A tyrosine, set in the Cys-Pro-Tyr-Cys motif typical of glutaredoxins, marks the site considered here. The target is a glutaredoxin domain-containing protein from leotiomyceta, and its partner is a minibinder of 70 residues. All structures and binding outcomes described are computational predictions, and none comes from an assay.

Target sequence: MFILRRLFQTAALPEAMAAAKTKAQQIIDENGVAVFSKSYCPYCNATKRLLDSVGAKYYVLELDQVSDGSEIQSALEEMTGQRTVPNVFINRKHIGGNSDVQARKDDLKDLLAEAGAI

Starting binder sequence: QSYSEREAAALTREELEEFAAQAEKILEKRRKAKGLSEGEFEEFIRSNPKSDESDAYEHYRALKRVLASQ

Predicted complex (target, then binder):
Amino acid sequence: MFILRRLFQTAALPEAMAAAKTKAQQIIDENGVAVFSKSYCPYCNATKRLLDSVGAKYYVLELDQVSDGSEIQSALEEMTGQRTVPNVFINRKHIGGNSDVQARKDDLKDLLAEAGAI
Amino acid sequence: QSYSEREAAALTREELEEFAAQAEKILEKRRKAKGLSEGEFEEFIRSNPKSDESDAYEHYRALKRVLASQ
Repeated sequence: MFILRRLFQTAALPEAMAAAKTKAQQIIDENGVAVFSKSYCPYCNATKRLLDSVGAKYYVLELDQVSDGSEIQSALEEMTGQRTVPNVFINRKHIGGNSDVQARKDDLKDLLAEAGAI
Repeated sequence: QSYSEREAAALTREELEEFAAQAEKILEKRRKAKGLSEGEFEEFIRSNPKSDESDAYEHYRALKRVLASQ
């Protein structure tokens, strides 16, 4: 059956990748700060702590806790060149991982204000 | 330096110790959930370089390396 065949295929399917790209882009577009994360990742925790410390509003998607997380991670890699988490976007711009966000401490509040996240 | 080591270098010593302990517990929990010995788990990680377990293992190793360098 056609639907059953699609359920057994990997994230390499063009339709699954297109859906994952659409979902990733919607999250990026709809949130001033988007953090693609995994619940076990210490660098993700460090990023969240920094954002919390400045009172930022941010959206988190825990890729290890959603059924399409693998597809979304692959889509993010195709879109940005970065497969790793945290994968952070502020004001629709790709910032990078934890070290990239930490390196922006001096202008982080300005970036967040511009994004409407503080 | 690997991406994970660069990320670990951005952490405080307290964060390194805390996160390394958390990572170790997570790896042990995942290994036991799969019913694998330590050697079998290492083979699983080698054979599955894009798995959550491979990512968690890389984070753990990076944290331990940076912590040991202090």

That tyrosine, target Tyr43, meets the binder's first helix, the loop after it and His59 of the fourth helix. The binder's second helix lies across target Pro42, Asn45 and Arg49, while acidic residues of its fourth approach target Lys38 and Tyr40. Each design is made from the best one so far, called the parent, and is judged against it. Edits always refer to the binder.

The first design carries p.Phe19Arg in the second helix, where the phenylalanine rests against target Pro42, Asn45 and Arg49. The predicted binding call is a large loss. No reliable pose emerges, so the arginine has no contacts to describe. It probably gives up nonpolar packing on the proline while bringing a positive charge toward target Arg49.

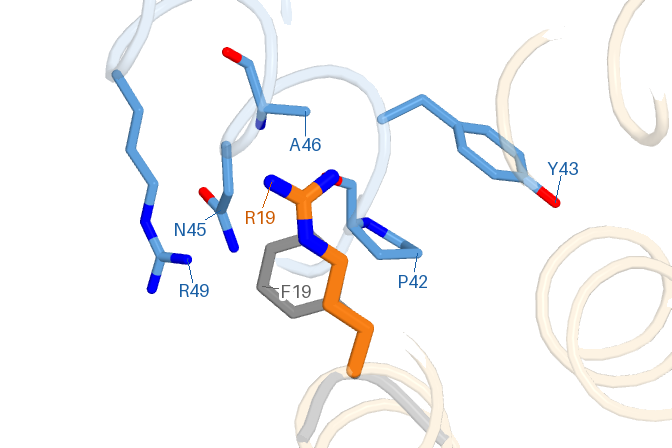
The edit p.Phe19Arg is laid onto the parent's pose, with the old side chain gray, the new one orange and target Pro42, Tyr43, Asn45, Ala46 and Arg49 blue. Here and below, any dashes link polar atoms that lie close in one sampled model; the text goes by what most predictions agree on, which may be fewer bonds.

The next design combines p.Arg6Glu and p.Ala10Glu in the first helix with p.Ile26Met in the second. In the parent, Arg6 grazes target Ser99, Ala10 rests on it, and Ile26 lies against target Tyr40. The computed effect on binding is about neutral, and the parent stays. Glu6 finds no lasting partner, Glu10 brushes target Tyr43, and Met26 just reaches target Tyr40 and Asp64. The binder shifts, losing hydrogen bonds from its first helix but adding contacts at target Tyr40 and Pro42, which may compensate.

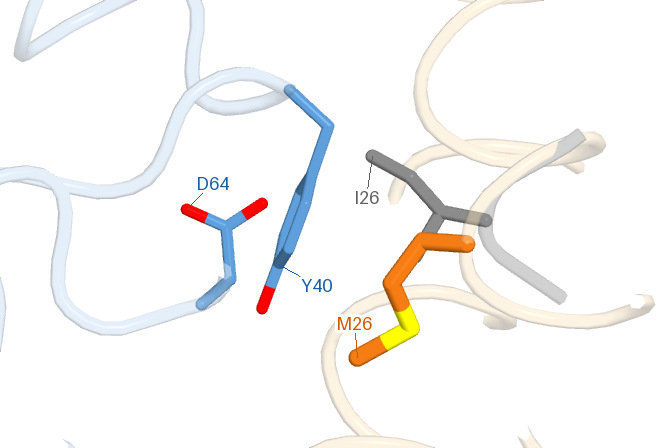
The edit p.Ile26Met appears beside target Tyr40 and Asp64, with the parent laid onto the new pose.

The edit p.Phe19Trp enlarges the ring that lies against target Pro42, Asn45 and Arg49. Following it, the modelled complex is less stable. The tryptophan keeps target Pro42 and reaches Ala46 but leaves Asn45 and Arg49. Aromatic character alone seems insufficient here, and the smaller phenyl ring probably fits the target helix better.

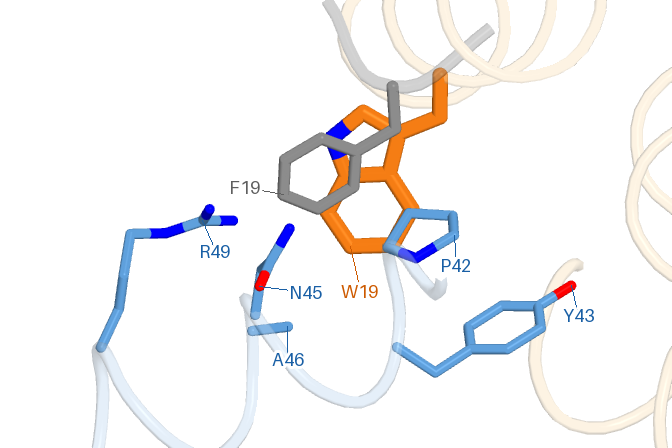
The edit p.Phe19Trp is shown among target Pro42, Tyr43, Asn45, Ala46 and Arg49.

Another design joins p.Phe19Arg, at the same ring, to p.Asp52Glu and p.Asp55Glu in the fourth helix. Both aspartates form salt bridges with target Lys38, and Asp52 also lies against target Tyr40 and hydrogen-bonds to it. The prediction for this set: a far worse binder. It cannot be placed with confidence. Since the arginine alone produces a large loss, little can be learned about the glutamates.

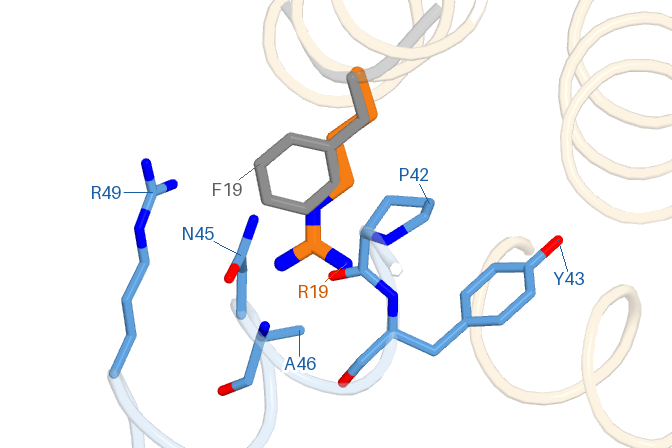
The edit p.Phe19Arg is laid onto the parent's pose near target Pro42, Asn45 and Arg49.

The edit p.Glu7Tyr replaces a first-helix glutamate that touches target Tyr43, Asn98 and Ser99, hydrogen-bonds to the latter two, and sits near the like charge of target Asp100. When it is modelled, the stability of the complex is essentially unaffected, and the edit is not kept. The tyrosine retains only target Tyr43. In a shifted pose, binder Glu18 loses its salt bridge to target Arg49, while binder Phe19 gains target Tyr40 and Cys41. New packing and relief of repulsion may offset the lost polar bonds.

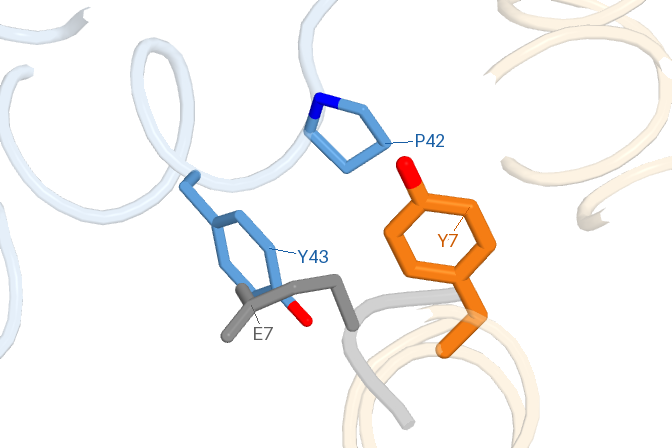
The edit p.Glu7Tyr appears with target Pro42 and Tyr43, the parent overlaid on the new pose.

The edits p.Leu11His, p.His59Val and p.Leu63Trp surround target Tyr43. Leu11 meets it from the loop, His59 touches both it and target Cys41, and Leu63 in the fourth helix skims it and target Pro42. Predicted affinity after these edits stands below that of the parent. With no trustworthy pose, the cause cannot be assigned, although reshaping so much of the surface around one ring could well spoil the fit.

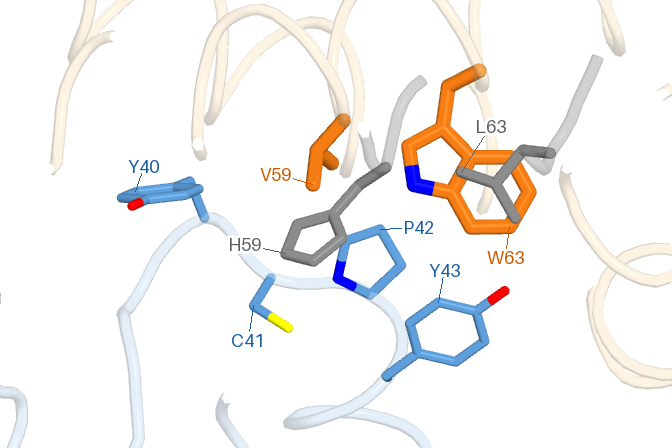
The edits p.His59Val and p.Leu63Trp are shown with target Tyr40, Cys41, Pro42 and Tyr43.

With p.Leu11Thr, the loop leucine on target Tyr43 becomes smaller and more polar. The predicted binding call is no appreciable change, and the parent stays. The threonine makes no persistent contact, and the first helix loses some of its hold on target Tyr43. As the pose shifts, binder Phe19 and Gln22 gain target Tyr40, apparently trading contact with one tyrosine for contact with the other.

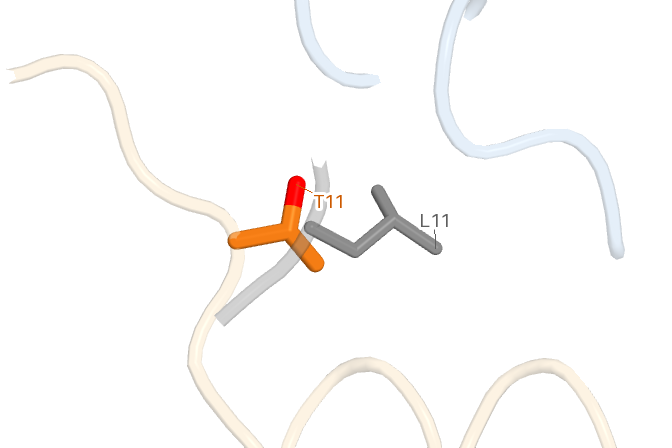
The edit p.Leu11Thr is shown with the parent laid onto the new pose and no target residue near enough to draw.

The next design carries p.Ser4Tyr, p.Ala10Ser and p.Glu15Trp. In the parent, the Ser4 backbone hydrogen-bonds to target Tyr43, Ala10 rests on target Ser99, and Glu15 in the second helix pairs with target Arg49. The computed effect on binding is negative. Tyr4 keeps the backbone bond, Ser10 disengages, and Trp15 lies on target Ala46 and Arg49. The pose moves, and binder Glu7 loses its bonds to the target backbone. The added packing may not repay the lost salt bridge, but no edit is isolated.

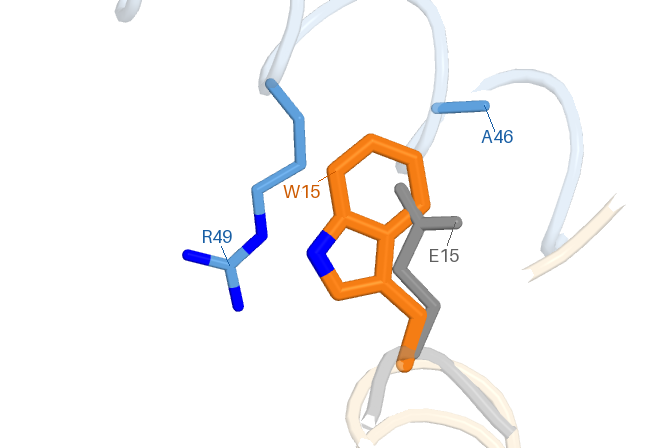
The edit p.Glu15Trp appears beside target Ala46 and Arg49, the parent overlaid on the new pose.

The edit p.Ser4Ala removes the hydroxyl from the first-helix serine whose backbone bonds to target Tyr43. Following it, the modelled complex is about equally stable, and the serine is retained. The alanine only grazes that tyrosine, which suggests that the bond contributes little in this parent.

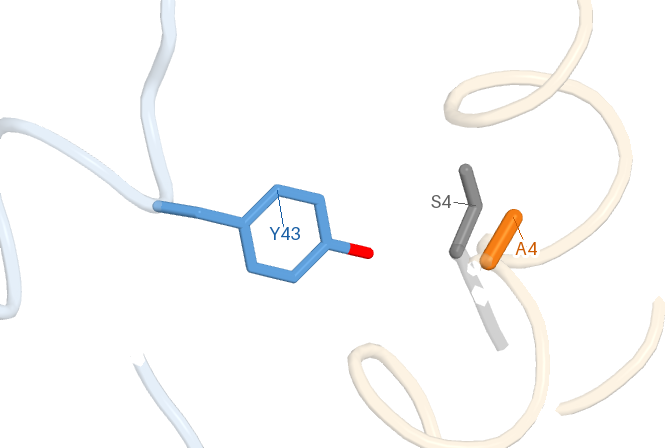
The edit p.Ser4Ala is shown next to target Tyr43.

The edit p.Lys50Asn neutralizes a loop lysine lying near the like charge of target Arg83. The prediction: no real change in binding, so the parent stays. The asparagine has no steady partner. Repulsion between flexible side chains is easily screened by water, so there may be little to relieve.

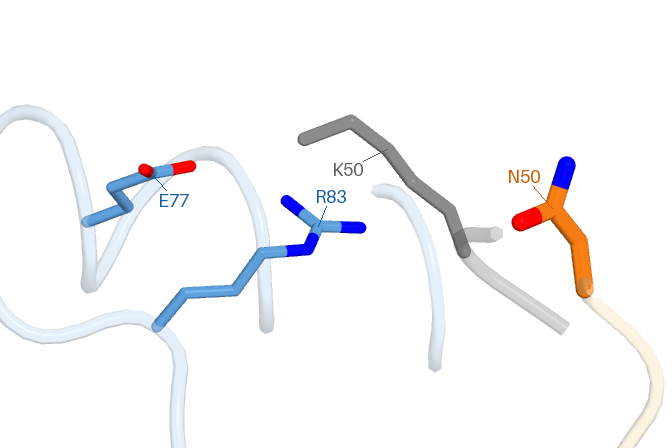
The edit p.Lys50Asn is shown with target Glu77 and Arg83.

The edit p.Ser54Ala alters a fourth-helix residue that has no regular contact with the target. When it is modelled, the complex is stabilized, and this design becomes the parent. The alanine makes no contact either, so direct interactions do not explain the gain. Alanine favors helices more than serine does and may steady this segment. Next door, binder Asp55 exchanges its salt bridge with target Lys38 for a hydrogen bond to target Tyr40, and farther off binder Ser4 settles against target Tyr43.

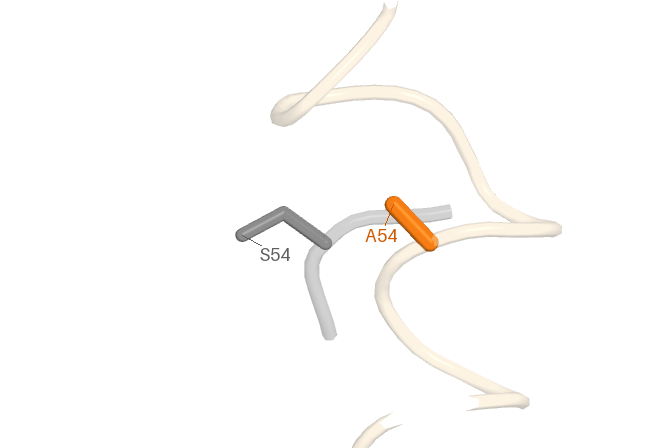
The edit p.Ser54Ala is shown with no target residue close enough to draw.

The edits p.Ala8Ile, p.Ala10Leu and p.Gln22Tyr add bulk to the first two helices. Ala8 sits on target Tyr43, Ala10 sits on target Ser99, and Gln22 brushes target Asn45. Predicted affinity after these edits stands far below that of the parent. In a displaced pose, Ile8 still meets target Tyr43, Leu10 loses contact, and Tyr22 lies on target Ser39 and Tyr40. Binder Ser4 and Leu11 no longer pack against target Tyr43, so the larger side chains may prevent a close approach there.

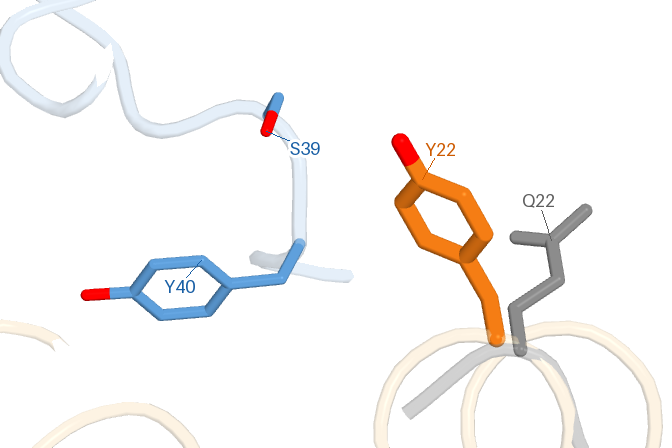
The edit p.Gln22Tyr appears with target Ser39 and Tyr40, the parent laid onto the new pose.

The edits p.Asp52Ile, p.Asp55Val and p.Ala56Tyr change fourth-helix residues that all lie against target Tyr40, with both aspartates also hydrogen-bonded to it. The predicted binding call is a large loss. Each new side chain still touches the tyrosine, but the hydrogen bonds vanish, and binder Ile26 and His59 lose their contact with it. Both missing polar partners and crowding by Tyr56 are plausible causes.

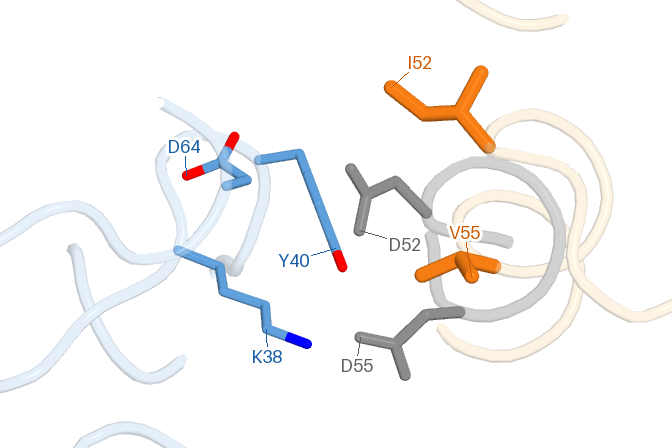
The edits p.Asp52Ile and p.Asp55Val are shown with target Lys38, Tyr40 and Asp64.

Another design brings together p.Ala23Leu, p.Ser47Arg and p.Asp55Glu. Ala23 in the second helix and Ser47 in the third have no steady target contact, while Asp55 touches and hydrogen-bonds to target Tyr40. The computed effect on binding is positive, and all three edits pass into the parent. Leu23 lies against target Tyr40 and Pro42, probably filling space that alanine leaves open. The longer Glu55 holds target Tyr40 and also forms a salt bridge with target Lys38, while binder Arg47 stays unengaged. Either new interaction could contribute, and their shares are unknown.

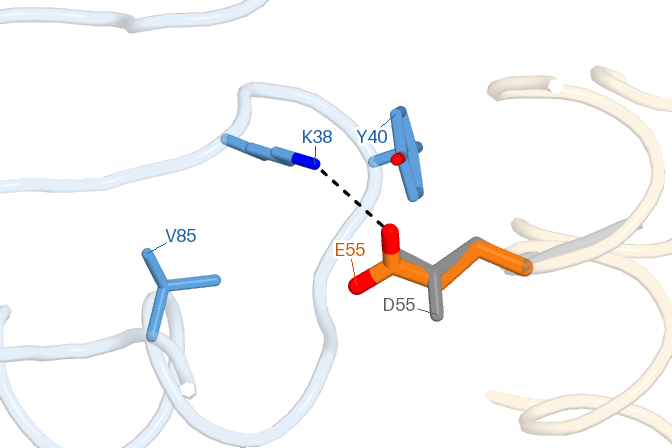
The edit p.Asp55Glu is shown with target Lys38, Tyr40 and Val85.

The edits p.Glu17Ile and p.Gln22Glu in the second helix come with p.Arg65Lys in the fourth. Of the old residues only Gln22 reaches the target, lightly, at Asn45. Following these edits, the modelled complex is more stable, and the design becomes the parent. Glu22 keeps the same faint touch, and the other two remain without steady partners. The contacts offer no explanation for the gain.

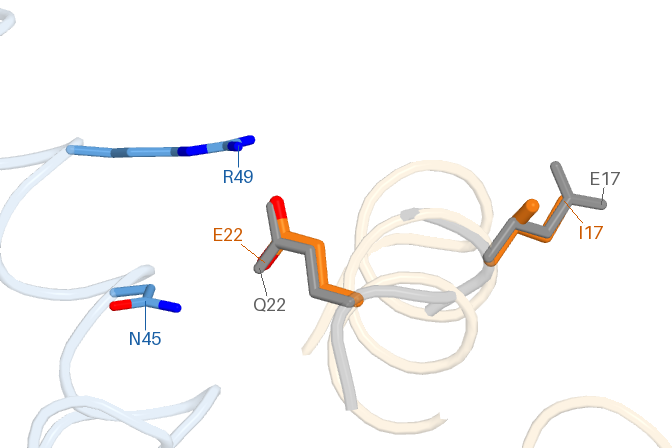
The edits p.Gln22Glu and p.Glu17Ile are shown with target Asn45 and Arg49.

The next design carries p.Glu22Tyr, p.Leu23Tyr and p.His59Leu. In the parent, Glu22 skims target Asn45, Leu23 covers target Tyr40 and Pro42, and His59 spans target Tyr40, Pro42 and Tyr43. The prediction for the trio: a far worse binder. Both new tyrosines meet target Pro42, with Tyr23 also on target Tyr43, which Leu59 scarcely reaches. The binder shifts, and its Tyr3 and Ser4 lose hydrogen bonds to target Val85 and Tyr43, respectively. Crowding at the proline and loss of the histidine's broad contact may both count.

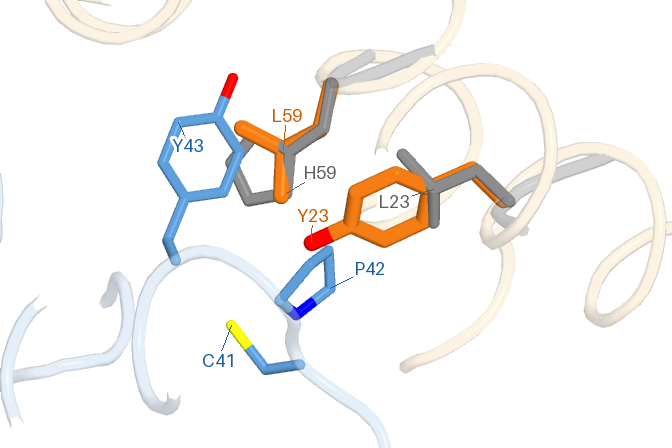
The edits p.Leu23Tyr and p.His59Leu appear with target Cys41, Pro42 and Tyr43, the parent overlaid on the new pose.

The edits p.Ser4Ala, p.Ile17Glu and p.Leu23Gln replace a serine now packed and hydrogen-bonded against target Tyr43, an isoleucine without steady contact, and the leucine on target Tyr40 and Pro42. When they are modelled, the complex is strongly destabilized. Ala4 keeps its packing and backbone bond but lacks the side-chain bond, and Glu17 stays unengaged. Gln23 bonds to the backbone of target Tyr40 in place of the leucine's packing. That lost nonpolar contact is a likely cause, though the other edits may matter in this parent.

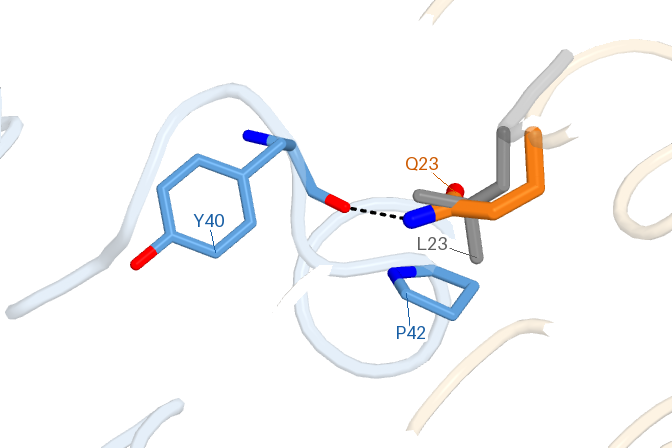
The edit p.Leu23Gln is shown beside target Tyr40 and Pro42.

The edits p.Leu23Val, p.Glu55Gln and p.His59Gln alter the same leucine, the glutamate linking target Lys38 and Tyr40, and the histidine across target Tyr40, Pro42 and Tyr43. Predicted affinity after these edits stands far below that of the parent. Val23 reaches only target Pro42, Gln55 hydrogen-bonds to both old partners without a salt bridge, and Gln59 lies on target Cys41, Pro42 and Tyr43. None of the three still packs against target Tyr40, which, with the lost charge pair, may account for the result.

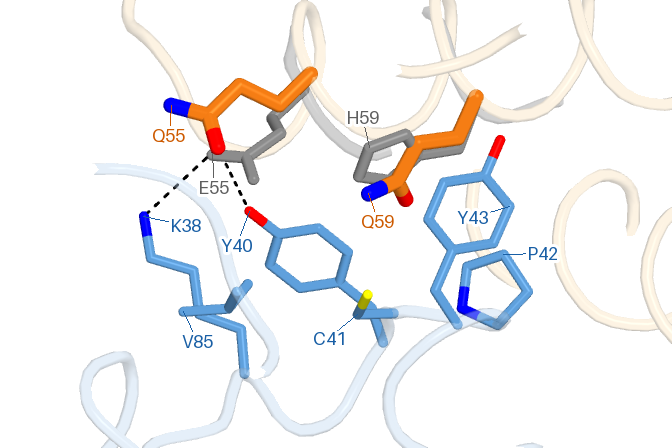
The edits p.His59Gln and p.Glu55Gln are shown with target Lys38, Tyr40, Cys41, Pro42, Tyr43 and Val85.

The best design overall carries p.Glu17Ile, p.Gln22Glu, p.Ala23Leu, p.Ser47Arg, p.Ser54Ala, p.Asp55Glu and p.Arg65Lys. It is predicted to bind far better than the starting binder, and its interface is modelled with confidence.

Final binder sequence: QSYSEREAAALTREELIEFAAELEKILEKRRKAKGLSEGEFEEFIRRNPKSDEAEAYEHYRALKKVLASQ

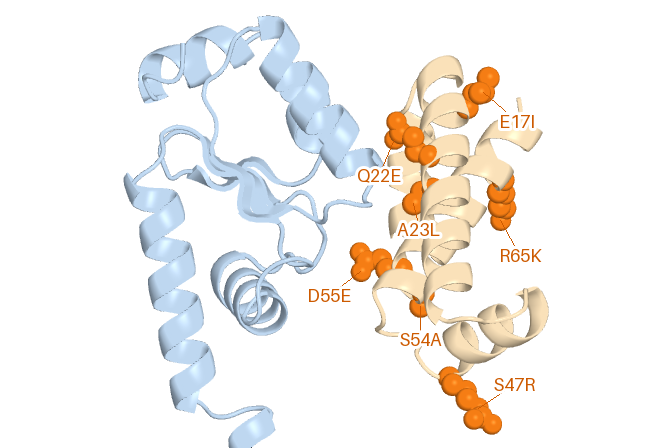
The whole final complex is shown with the target pale blue, the binder pale orange and the side chains that differ from the start as orange spheres.

The predictions favor a binder that closely covers target Tyr40, Pro42 and Tyr43. The clearest preference is for phenylalanine at binder position 19, where tryptophan does worse and arginine far worse. Evidence from combined edits supports leucine at 23, nonpolar and long enough to span target Tyr40 and Pro42, and histidine at 59, which touches both tyrosines and the proline. It also supports acidic side chains at binder positions 52 and 55 to hydrogen-bond with target Tyr40, with glutamate at 55 reaching target Lys38 as well.

Around this core, the binder's small Ser4 and Ala8 lie on target Tyr43, and its Glu18 pairs with target Arg49. Binder positions 7, 11 and 50 each tolerate the single edit tried, and alanine is favored over serine at 54 despite making no steady contact. The predictions weigh against a positive charge at 19 and, less certainly because the edits come in groups, against added bulk at 8 and 10, tyrosine at 22, a shorter, bulkier or polar residue in place of Leu23, and hydrophobic replacements for the acids beside target Tyr40.